Nanobody mutations against a DksA/TraR zinc finger protein

A methionine at the end of a helix offered its flexible, nonpolar side chain at the center of this site, with a cysteine-bearing loop close by. The target was a zinc finger DksA/TraR C4-type domain-containing protein from Candidatus Nealsonbacteria, possibly one domain of it, and the binder was a nanobody. All structures and binding outcomes here were computed, and none was checked by experiment.

Target sequence: MISEKTLSSNRKHLEDNIARLERELDKHPSVKVNKDNDFNQNQLAIYNHEASKAMLADCKVALERMNMGIYERCAKCGKDISEDRLIAQPQASHCRPCQEEIGLHVR

Starting nanobody: QVQLQESGGGLVQAGGSLRLSCAASAAIDDSYIVGWYRQAPGKERAAAAAALPGGAANAADSVKGRFTISRDNAKNTVYLQMNSLKPEDTAVYYCAALRMGGDYPLYWGQGTQVTVSS

Folding the sequences together gives this model.
């Protein structure tokens, strides 16, 4: 069972990340593809923009899972996500085994 | 985009039962957590119940043992069975869907009023 201290600290971390990411995405709501850049430079800009959008969504999901009382439950198998994992990755929605299974299909 | 529409609210006597339904405009699959929130007069909206894709569910302490969330994926419908209703359960009830792994993580219904009279 996750402690109240960890819940409070993780909520603040998630809120700070959301505020930061929203500011970044408001400045650059779409990827600026520069035709003077080479292919690799444009691909990195696309990747970073998509990673920011994904992290923002993950943080919002994590906050809402706290509000629903399911923050510590893996979204796939329903078992507990370890407190150590949630301290390291407040935005995590899956236990480590399930996340590794998902990663194998996305890598 | 998922659109959610609640139904089944109304006036009921204390001790009574009510079943809320929430119809989704698109398939709600294993990438969604579903839930019911409620907003009582003068209070902030709060989660009442949630269901994970794998079948695990949670209910707020104030309704535990009385409210049961379920989902029928064939009908794209989420239900909230409310038993042993109390006047403090009076609220607007909202269906919610939380999408994992997408750009838009949270969808809301428009709400349905439940009023429990003593």

Residues were numbered sequentially along each chain, without an antibody numbering scheme. In the starting model, the binder's Ile33 (CDR1), Tyr37 and Ala47 (framework) and Ala50 (CDR2) surrounded target Met68, while Asn58 (CDR2) hydrogen-bonded to its backbone. Tyr37 also hydrogen-bonded to target Glu64, and CDR3 lay along the same helix. Every mutation was in the binder, and each mutant was compared with the parent sequence, meaning the best design up to that point.

1. As far as binding the target went, Ala50Ser/Leu52Arg/Asn58Thr in CDR2 was predicted to be highly detrimental. The mutant could not be placed reliably on the target. Serine brought a hydroxyl to where Ala50 had met target Met68 and Ile70, arginine added positive charge near target Arg73, and threonine replaced the hydrogen-bonding asparagine. Any of these could have contributed.

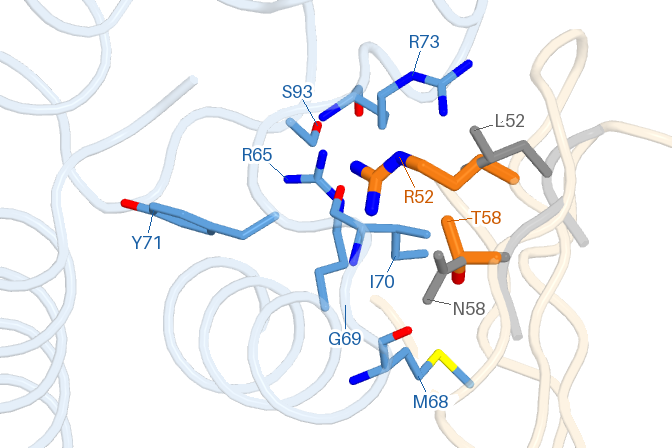
Leu52Arg and Asn58Thr laid onto the parent's pose near target Met68, Ile70 and Arg73, with old side chains gray, new ones orange and target residues blue. Here and below, any dashes link polar atoms that lie close in one sampled model; the text follows the consensus of the predictions, so the two can differ.

2. According to the structural model, Leu52Phe greatly decreased binding to the target. Leu52 had only grazed target Ile70 and the loop around Ala75, and the aromatic replacement left the binding mode uncertain. The ring may have been hard to accommodate with the rest of this sequence, although such light contacts did not establish a cause.

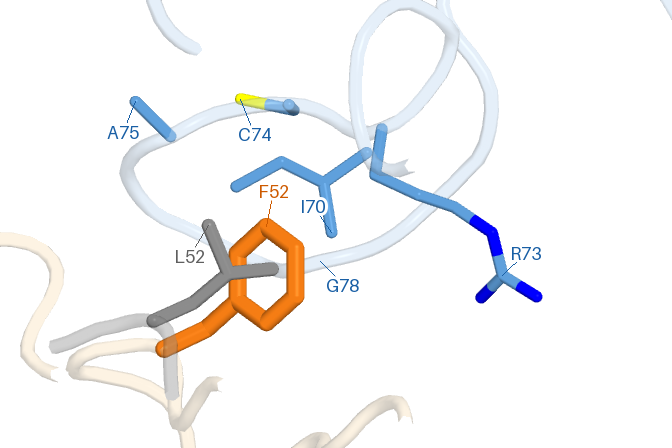
Leu52Phe beside target Ile70, Arg73 and Ala75.

3. The Asn58Leu/Gly102Ser/Leu106Pro mutant's predicted affinity, compared with that of the parent sequence, was far lower. No dependable complex emerged. Leucine's side chain could not reproduce the Asn58 hydrogen bond to target Met68. In CDR3, proline replaced a leucine that had rested against target Glu64, and serine replaced a glycine near target Ala57, both restricting the backbone.

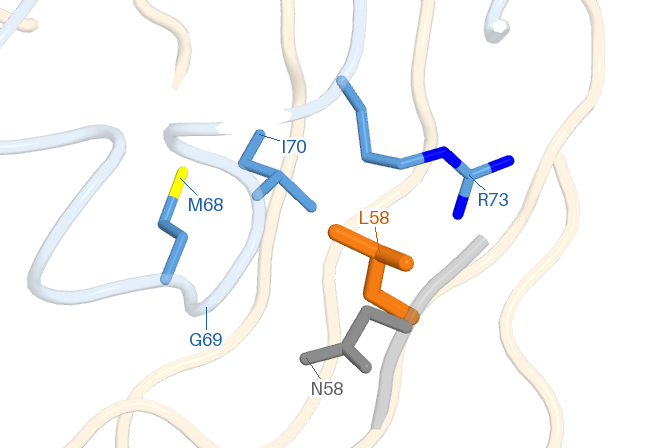
Asn58Leu laid onto the parent's pose near target Met68, Gly69 and Ile70.

4. The CDR1 and CDR2 mutations Ile33Leu/Leu52Val/Pro53Arg were predicted to weaken binding severely, with no trustworthy placement. Ile33 had fitted against target Arg65, Met68 and Ile70, and leucine, though equal in size, branches differently. Valine shortened position 52, while arginine put a long, charged chain near target Ala75. Their effects could not be separated.

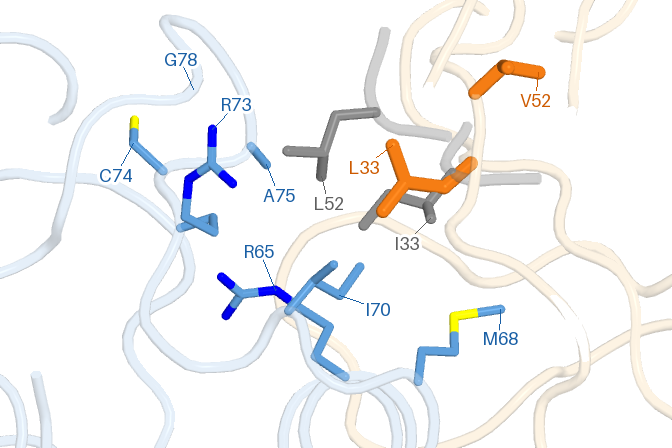
Ile33Leu and Leu52Val laid onto the parent's pose near target Arg65, Met68, Ile70 and Ala75.

5. Computed affinity after Leu52Thr stood far below that of the parent sequence. Threonine made firmer contact with target Ala75 than leucine had, and the binder's Ala56 came to rest against target Arg73. These gains did not explain the decline, and showed that added contact need not mean a better prediction.

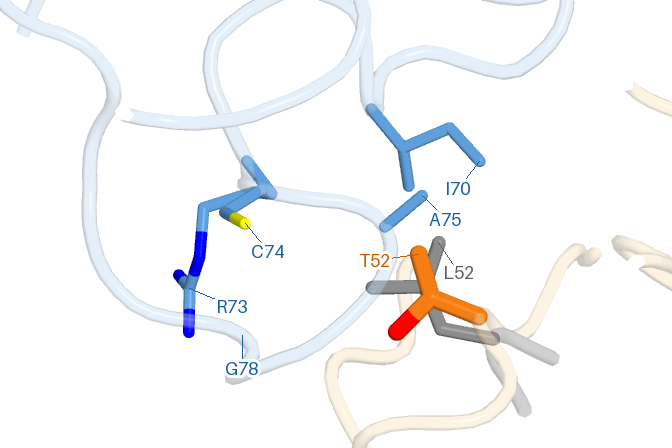
Leu52Thr with target Ile70, Arg73 and Ala75.

6. For binding to the target, Gly54Glu in CDR2 was modelled as strongly detrimental. Glycine had brushed target Lys76, but glutamate formed no salt bridge with that lysine and merely skimmed target Cys77. The loop may have needed glycine's conformational freedom here.

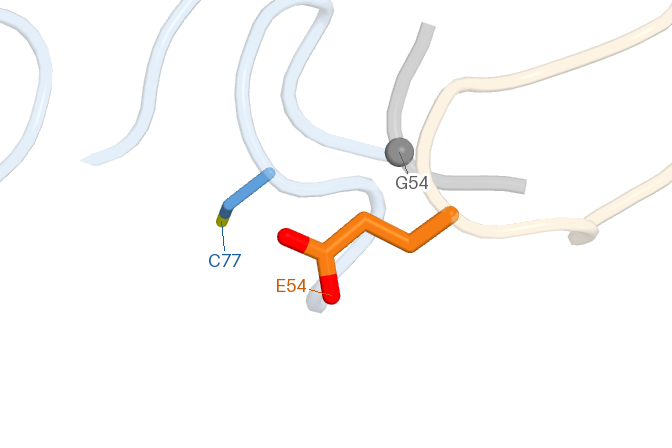
Gly54Glu near target Cys77, with the parent laid onto the mutant's pose.

7. In the structural model, Ala56Asp in CDR2 sharply decreased binding. Alanine had been in slight contact with target Arg73, so an acidic side chain offered a plausible charge pair. Yet the complex became too uncertain to interpret, and a nearby opposite charge was evidently not enough.

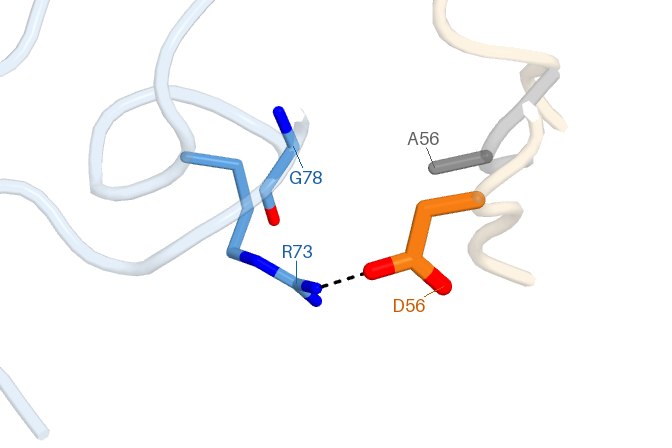
Ala56Asp near target Arg73 and Gly78.

8. The Gly35Lys/Leu52Arg/Gly54Lys mutant's expected affinity was much lower than the parent's, and its position on the target was unresolved. Gly35 in CDR1 had lain just within reach of target Met68, probably leaving little room for lysine. The other two mutations added positive charges near target Arg73 and Lys76, where repulsion was plausible.

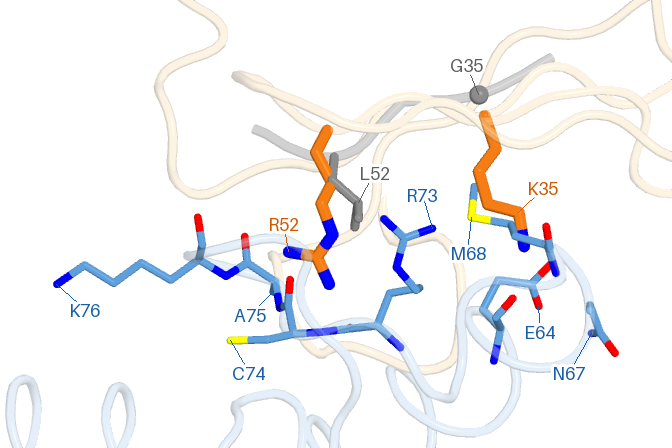
Leu52Arg and Gly35Lys laid onto the parent's pose near target Met68, Arg73 and Lys76.

9. The CDR2 and CDR3 mutations Gly54Ser/Leu98Pro/Pro105Thr were predicted to weaken binding greatly. Ser54 gained a backbone hydrogen bond with target Ala75 and lay against Lys76 and Cys77, and the binder's Gly101 bonded to target Asp58. However, Pro98 gave up most of leucine's contact with target Val61 and Glu64, and Thr105 no longer met target Lys60. The binder's Leu106 also left target Glu64, and its Ile33 left target Ile70. These losses may have outweighed the gains.

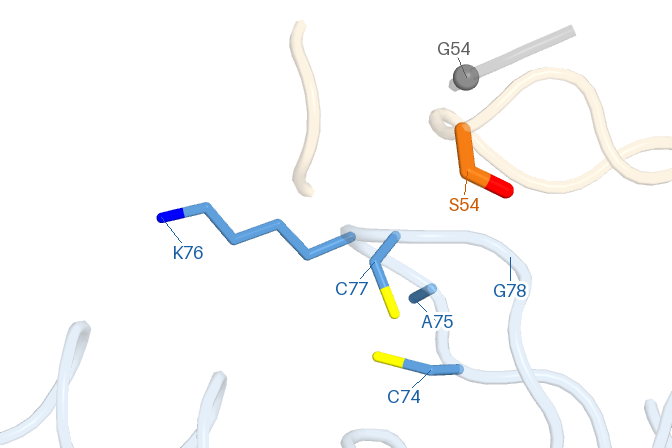
Gly54Ser beside target Ala75, Lys76 and Cys77.

10. Predicted affinity after Ile33Tyr/Pro53His/Arg99Gln fell far below the parent's, with no credible binding mode. Tyrosine brought a large ring into the space Ile33 had occupied against target Arg65, Met68 and Ile70, so crowding was one possible cause. Pro53 and Arg99 (CDR3) had made only glancing contact with target Ala75 and Val61, respectively.

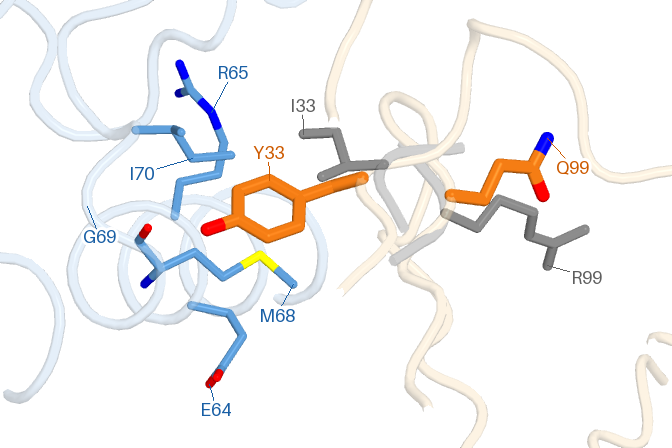
Ile33Tyr and Arg99Gln laid onto the parent's pose near target Glu64, Arg65, Met68 and Ile70.

11. As far as binding went, Pro53Gly/Met100Ile/Tyr104Phe was predicted to be beneficial. Proline has no backbone NH and had hardly reached target Ala75, whereas Gly53 formed a backbone-to-backbone hydrogen bond with it. The binder's Gly54 bonded likewise to target Lys76, its Asp30 formed a salt bridge with that lysine, and its Ile33 reached Ala75. In CDR3, Ile100 kept methionine's contact with target Ala75 and added Ser93, while position 104 had no stable contact before or after. A more flexible CDR2 may have settled along the target loop, but no mutation was tested alone. This mutant became the parent sequence.

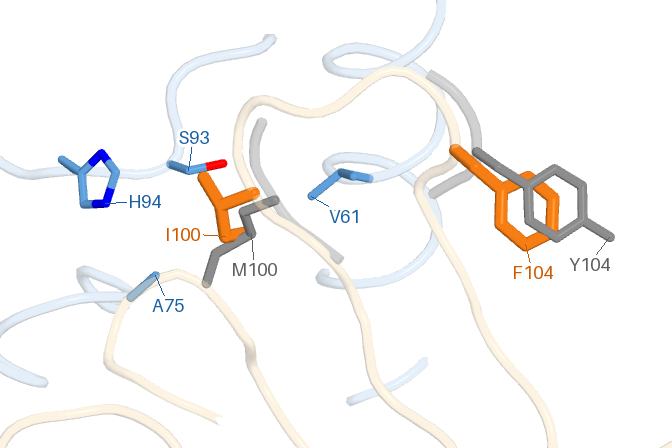
Met100Ile and Tyr104Phe with target Val61, Ala75, Ser93 and His94.

12. According to the model, Val34Leu/Leu52Ala/Asn58Val greatly decreased binding. The nanobody adopted a different pose. In the parent, Leu52 had lain against target Ile70 and Arg73, and Asn58 against Met68 and Ile70. Now Ala52 and Val58 met target Tyr47, with Val58 also reaching Gln43. Position 34 in CDR1 made no lasting target contact in either design, so any effect of leucine was probably indirect.

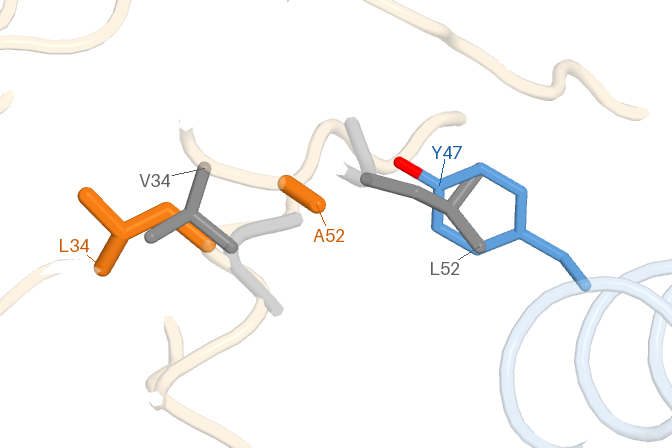
Leu52Ala and Val34Leu with target Tyr47, the parent laid onto the mutant's pose.

13. The Asn58Thr/Leu98Glu/Gly101Ser mutant's computed affinity was far lower than the parent's, and it could not be positioned with any certainty. Glutamate replaced a leucine that had covered target Val61 and Glu64, plausibly trading nonpolar contact for charge repulsion. The mutant also lost the asparagine bonded to target Met68 and a CDR3 glycine close to target Asp58.

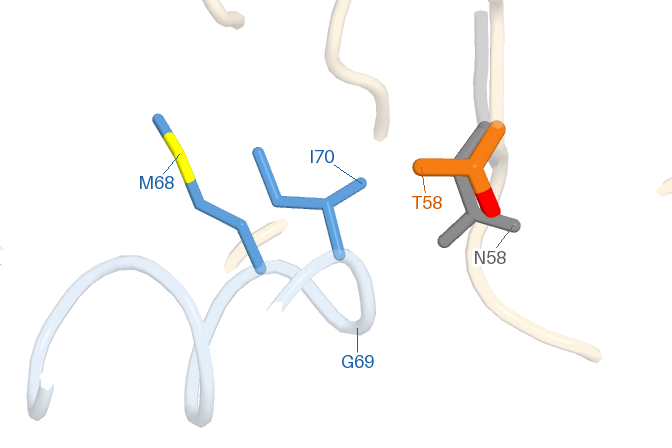
Asn58Thr laid onto the parent's pose near target Met68, Gly69 and Ile70.

14. The CDR2 mutation Ala50Glu was predicted to weaken binding drastically, leaving no reliable complex. Alanine's methyl group had sat against target Met68 and Ile70. Glutamate would probably have crowded this nonpolar patch and buried a charge in it.

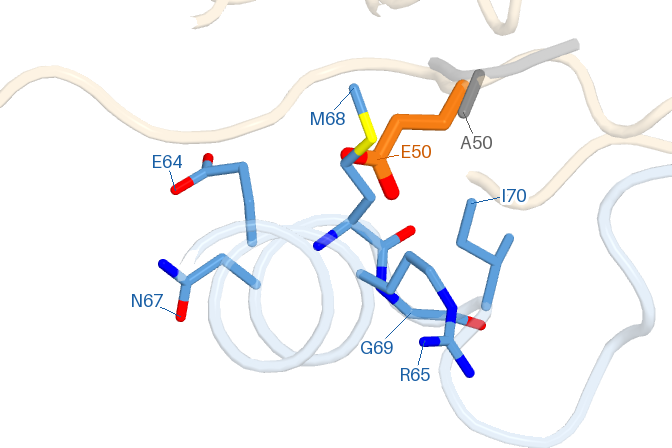
Ala50Glu laid onto the parent's pose near target Glu64, Met68 and Ile70.

15. Modelled affinity after Asn58Val stood below that of the parent sequence. Valine kept the contact with target Ile70 but lost the hydrogen bond to the Met68 backbone, and the binder's Ala50 slipped off Ile70. With nothing gained in return, these losses probably accounted for the decline.

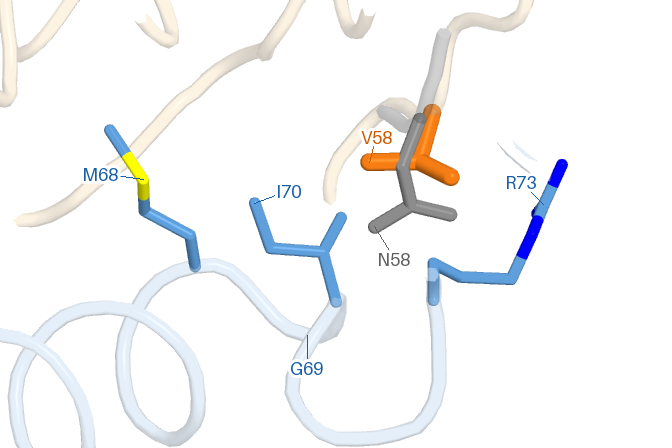
Asn58Val beside target Met68, Gly69 and Ile70.

16. For binding to the target, Leu52Phe/Asn58Ile/Pro105Ala was predicted to be roughly neutral. Phe52 kept leucine's contacts with target Ile70 and Arg73 and extended to Ala75 and Gly78. Ile58 stayed on Ile70 without the hydrogen bond, and Ala105 lost proline's faint contact with the target helix. The binder's Asp30 salt bridge disappeared, as did the contacts of its Ile33 with target Arg65 and its Ala50 with target Met68. Phenylalanine at 52, so costly in mutant 2, was tolerated in this setting, but the parent was retained.

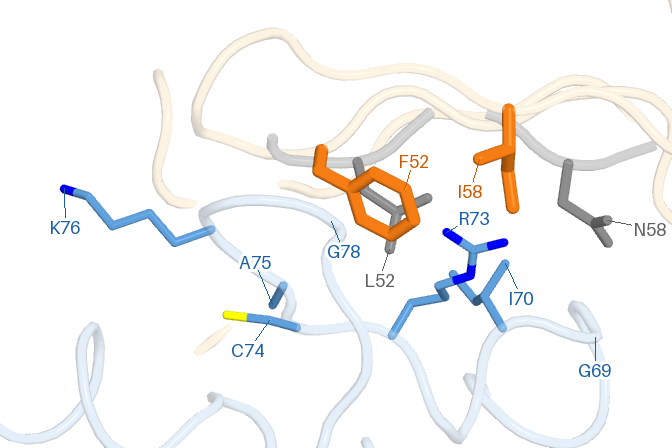
Leu52Phe and Asn58Ile with target Ile70, Arg73, Ala75 and Gly78.

17. In the structural model, Ile33Val/Gly53Ile/Gly102Ser decreased binding steeply, and no well-defined complex formed. Valine shortened the side chain that had spanned target Arg65, Ile70 and Ala75. Isoleucine at 53 added branched bulk where glycine's backbone had bonded to Ala75, perhaps obstructing that close approach. Gly102 had only skimmed target Ala57.

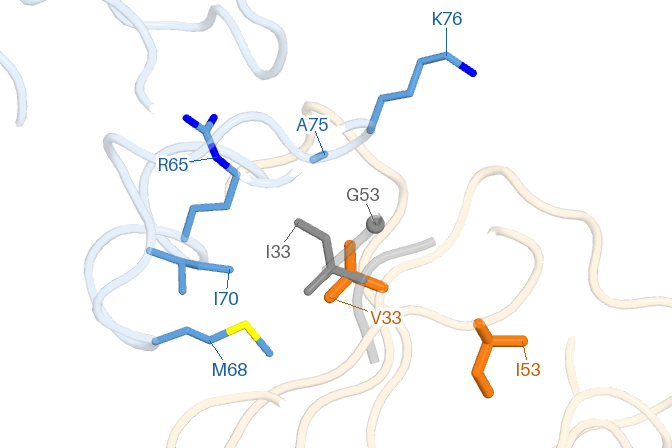
Ile33Val and Gly53Ile laid onto the parent's pose near target Arg65, Ile70 and Ala75.

18. The Leu52Ala/Ala57Gly/Asn58Val mutant's predicted affinity, compared with the parent's, was higher. Ala52 exchanged leucine's contacts with target Ile70 and Arg73 for one with Ala75. Gly57 lost alanine's slight contact with Arg73, and Val58 lay on Ile70 without bonding to Met68. The binder's Ala56 gained a backbone hydrogen bond to target Arg73, and its Asp30 rested against target Lys76. Smaller side chains may have let CDR2 fit the target loop more closely. Mutant 12 had differed only in carrying Val34Leu instead of Ala57Gly, so the effect of Ala52 and Val58 depended on their surroundings. This mutant became the parent sequence.

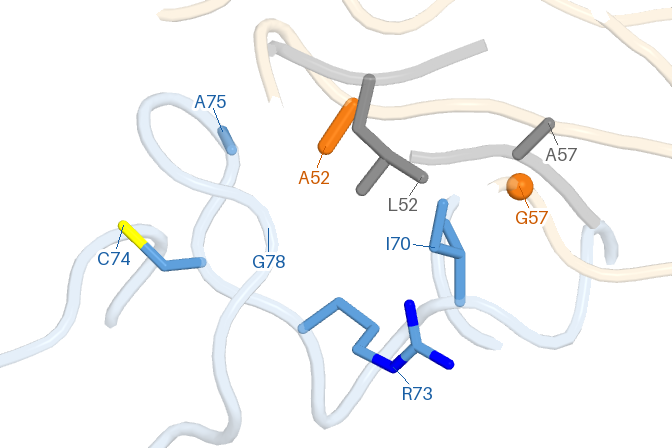
Leu52Ala and Ala57Gly with target Ile70, Arg73 and Ala75.

19. The CDR3 mutation Pro105Ala was predicted to strengthen binding. Neither proline in this parent nor alanine held a stable contact with the target, so contacts did not explain the gain. Removing proline's ring may have relaxed the loop. The mutation was kept.

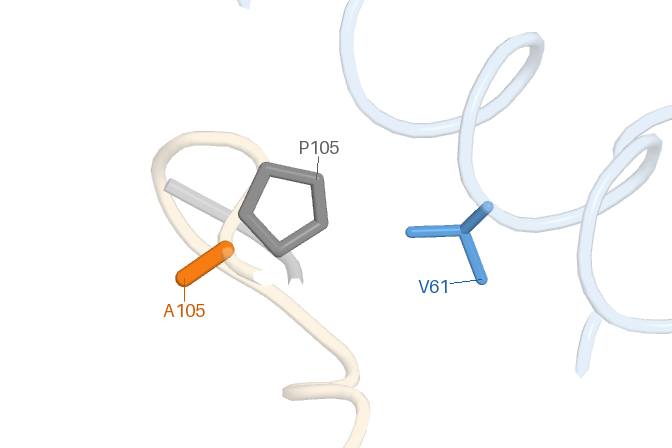
Pro105Ala with target Val61.

Mutant 19 was the best design overall, with a confidently modelled interface and far better predicted binding than the starting nanobody. It carried Leu52Ala/Pro53Gly/Ala57Gly/Asn58Val/Met100Ile/Tyr104Phe/Pro105Ala.

Final nanobody: QVQLQESGGGLVQAGGSLRLSCAASAAIDDSYIVGWYRQAPGKERAAAAAAAGGGAGVAADSVKGRFTISRDNAKNTVYLQMNSLKPEDTAVYYCAALRIGGDFALYWGQGTQVTVSS

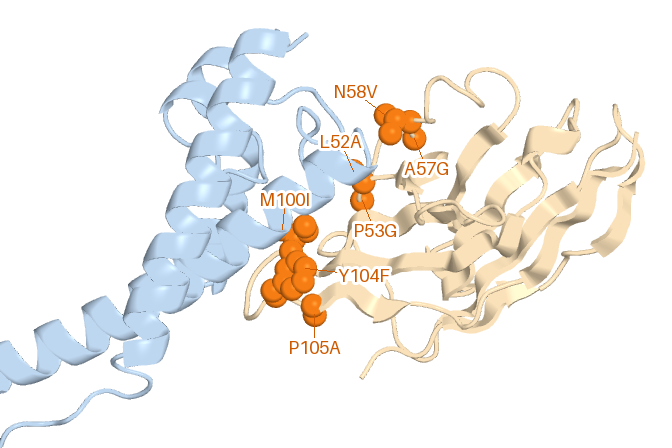
The whole final complex, with the target pale blue, the binder pale orange and the side chains that differ from the start as orange spheres.

The predictions favored a compact, largely nonpolar surface around target Met68 and Ile70, supplied by the binder's Ile33, Ala47, Ala50 and Val58, with Tyr37 touching Met68 and hydrogen-bonding to Glu64. Valine at 58 was favored only together with Ala52 and Gly57, and asparagine did better when that position alone was compared. Along the target helix, the binder's hydrophobic Leu98, Phe104 and Leu106 together covered Ala57, Lys60, Val61 and Glu64, and alanine was preferred to proline at binder position 105.

At the cysteine-bearing loop, the predictions favored small residues and backbone hydrogen bonds. The binder's Gly53, Gly54 and Gly55 paired with the backbones of target Ala75, Lys76 and Cys77, and its Ala56 backbone bonded to target Arg73. The binder's Ala52 and Ile100 lay against Ala75, while its Asp30 supplied the negative partner for Lys76.

The clearest things to avoid were acidic side chains at binder positions 50, 54 and 56, and threonine or phenylalanine at 52 in the starting sequence. Added positive charge in CDR2, replacements of Ile33 or Leu98, and bulk at 53 also accompanied much weaker predicted binding, though only in combinations that left their individual effects uncertain.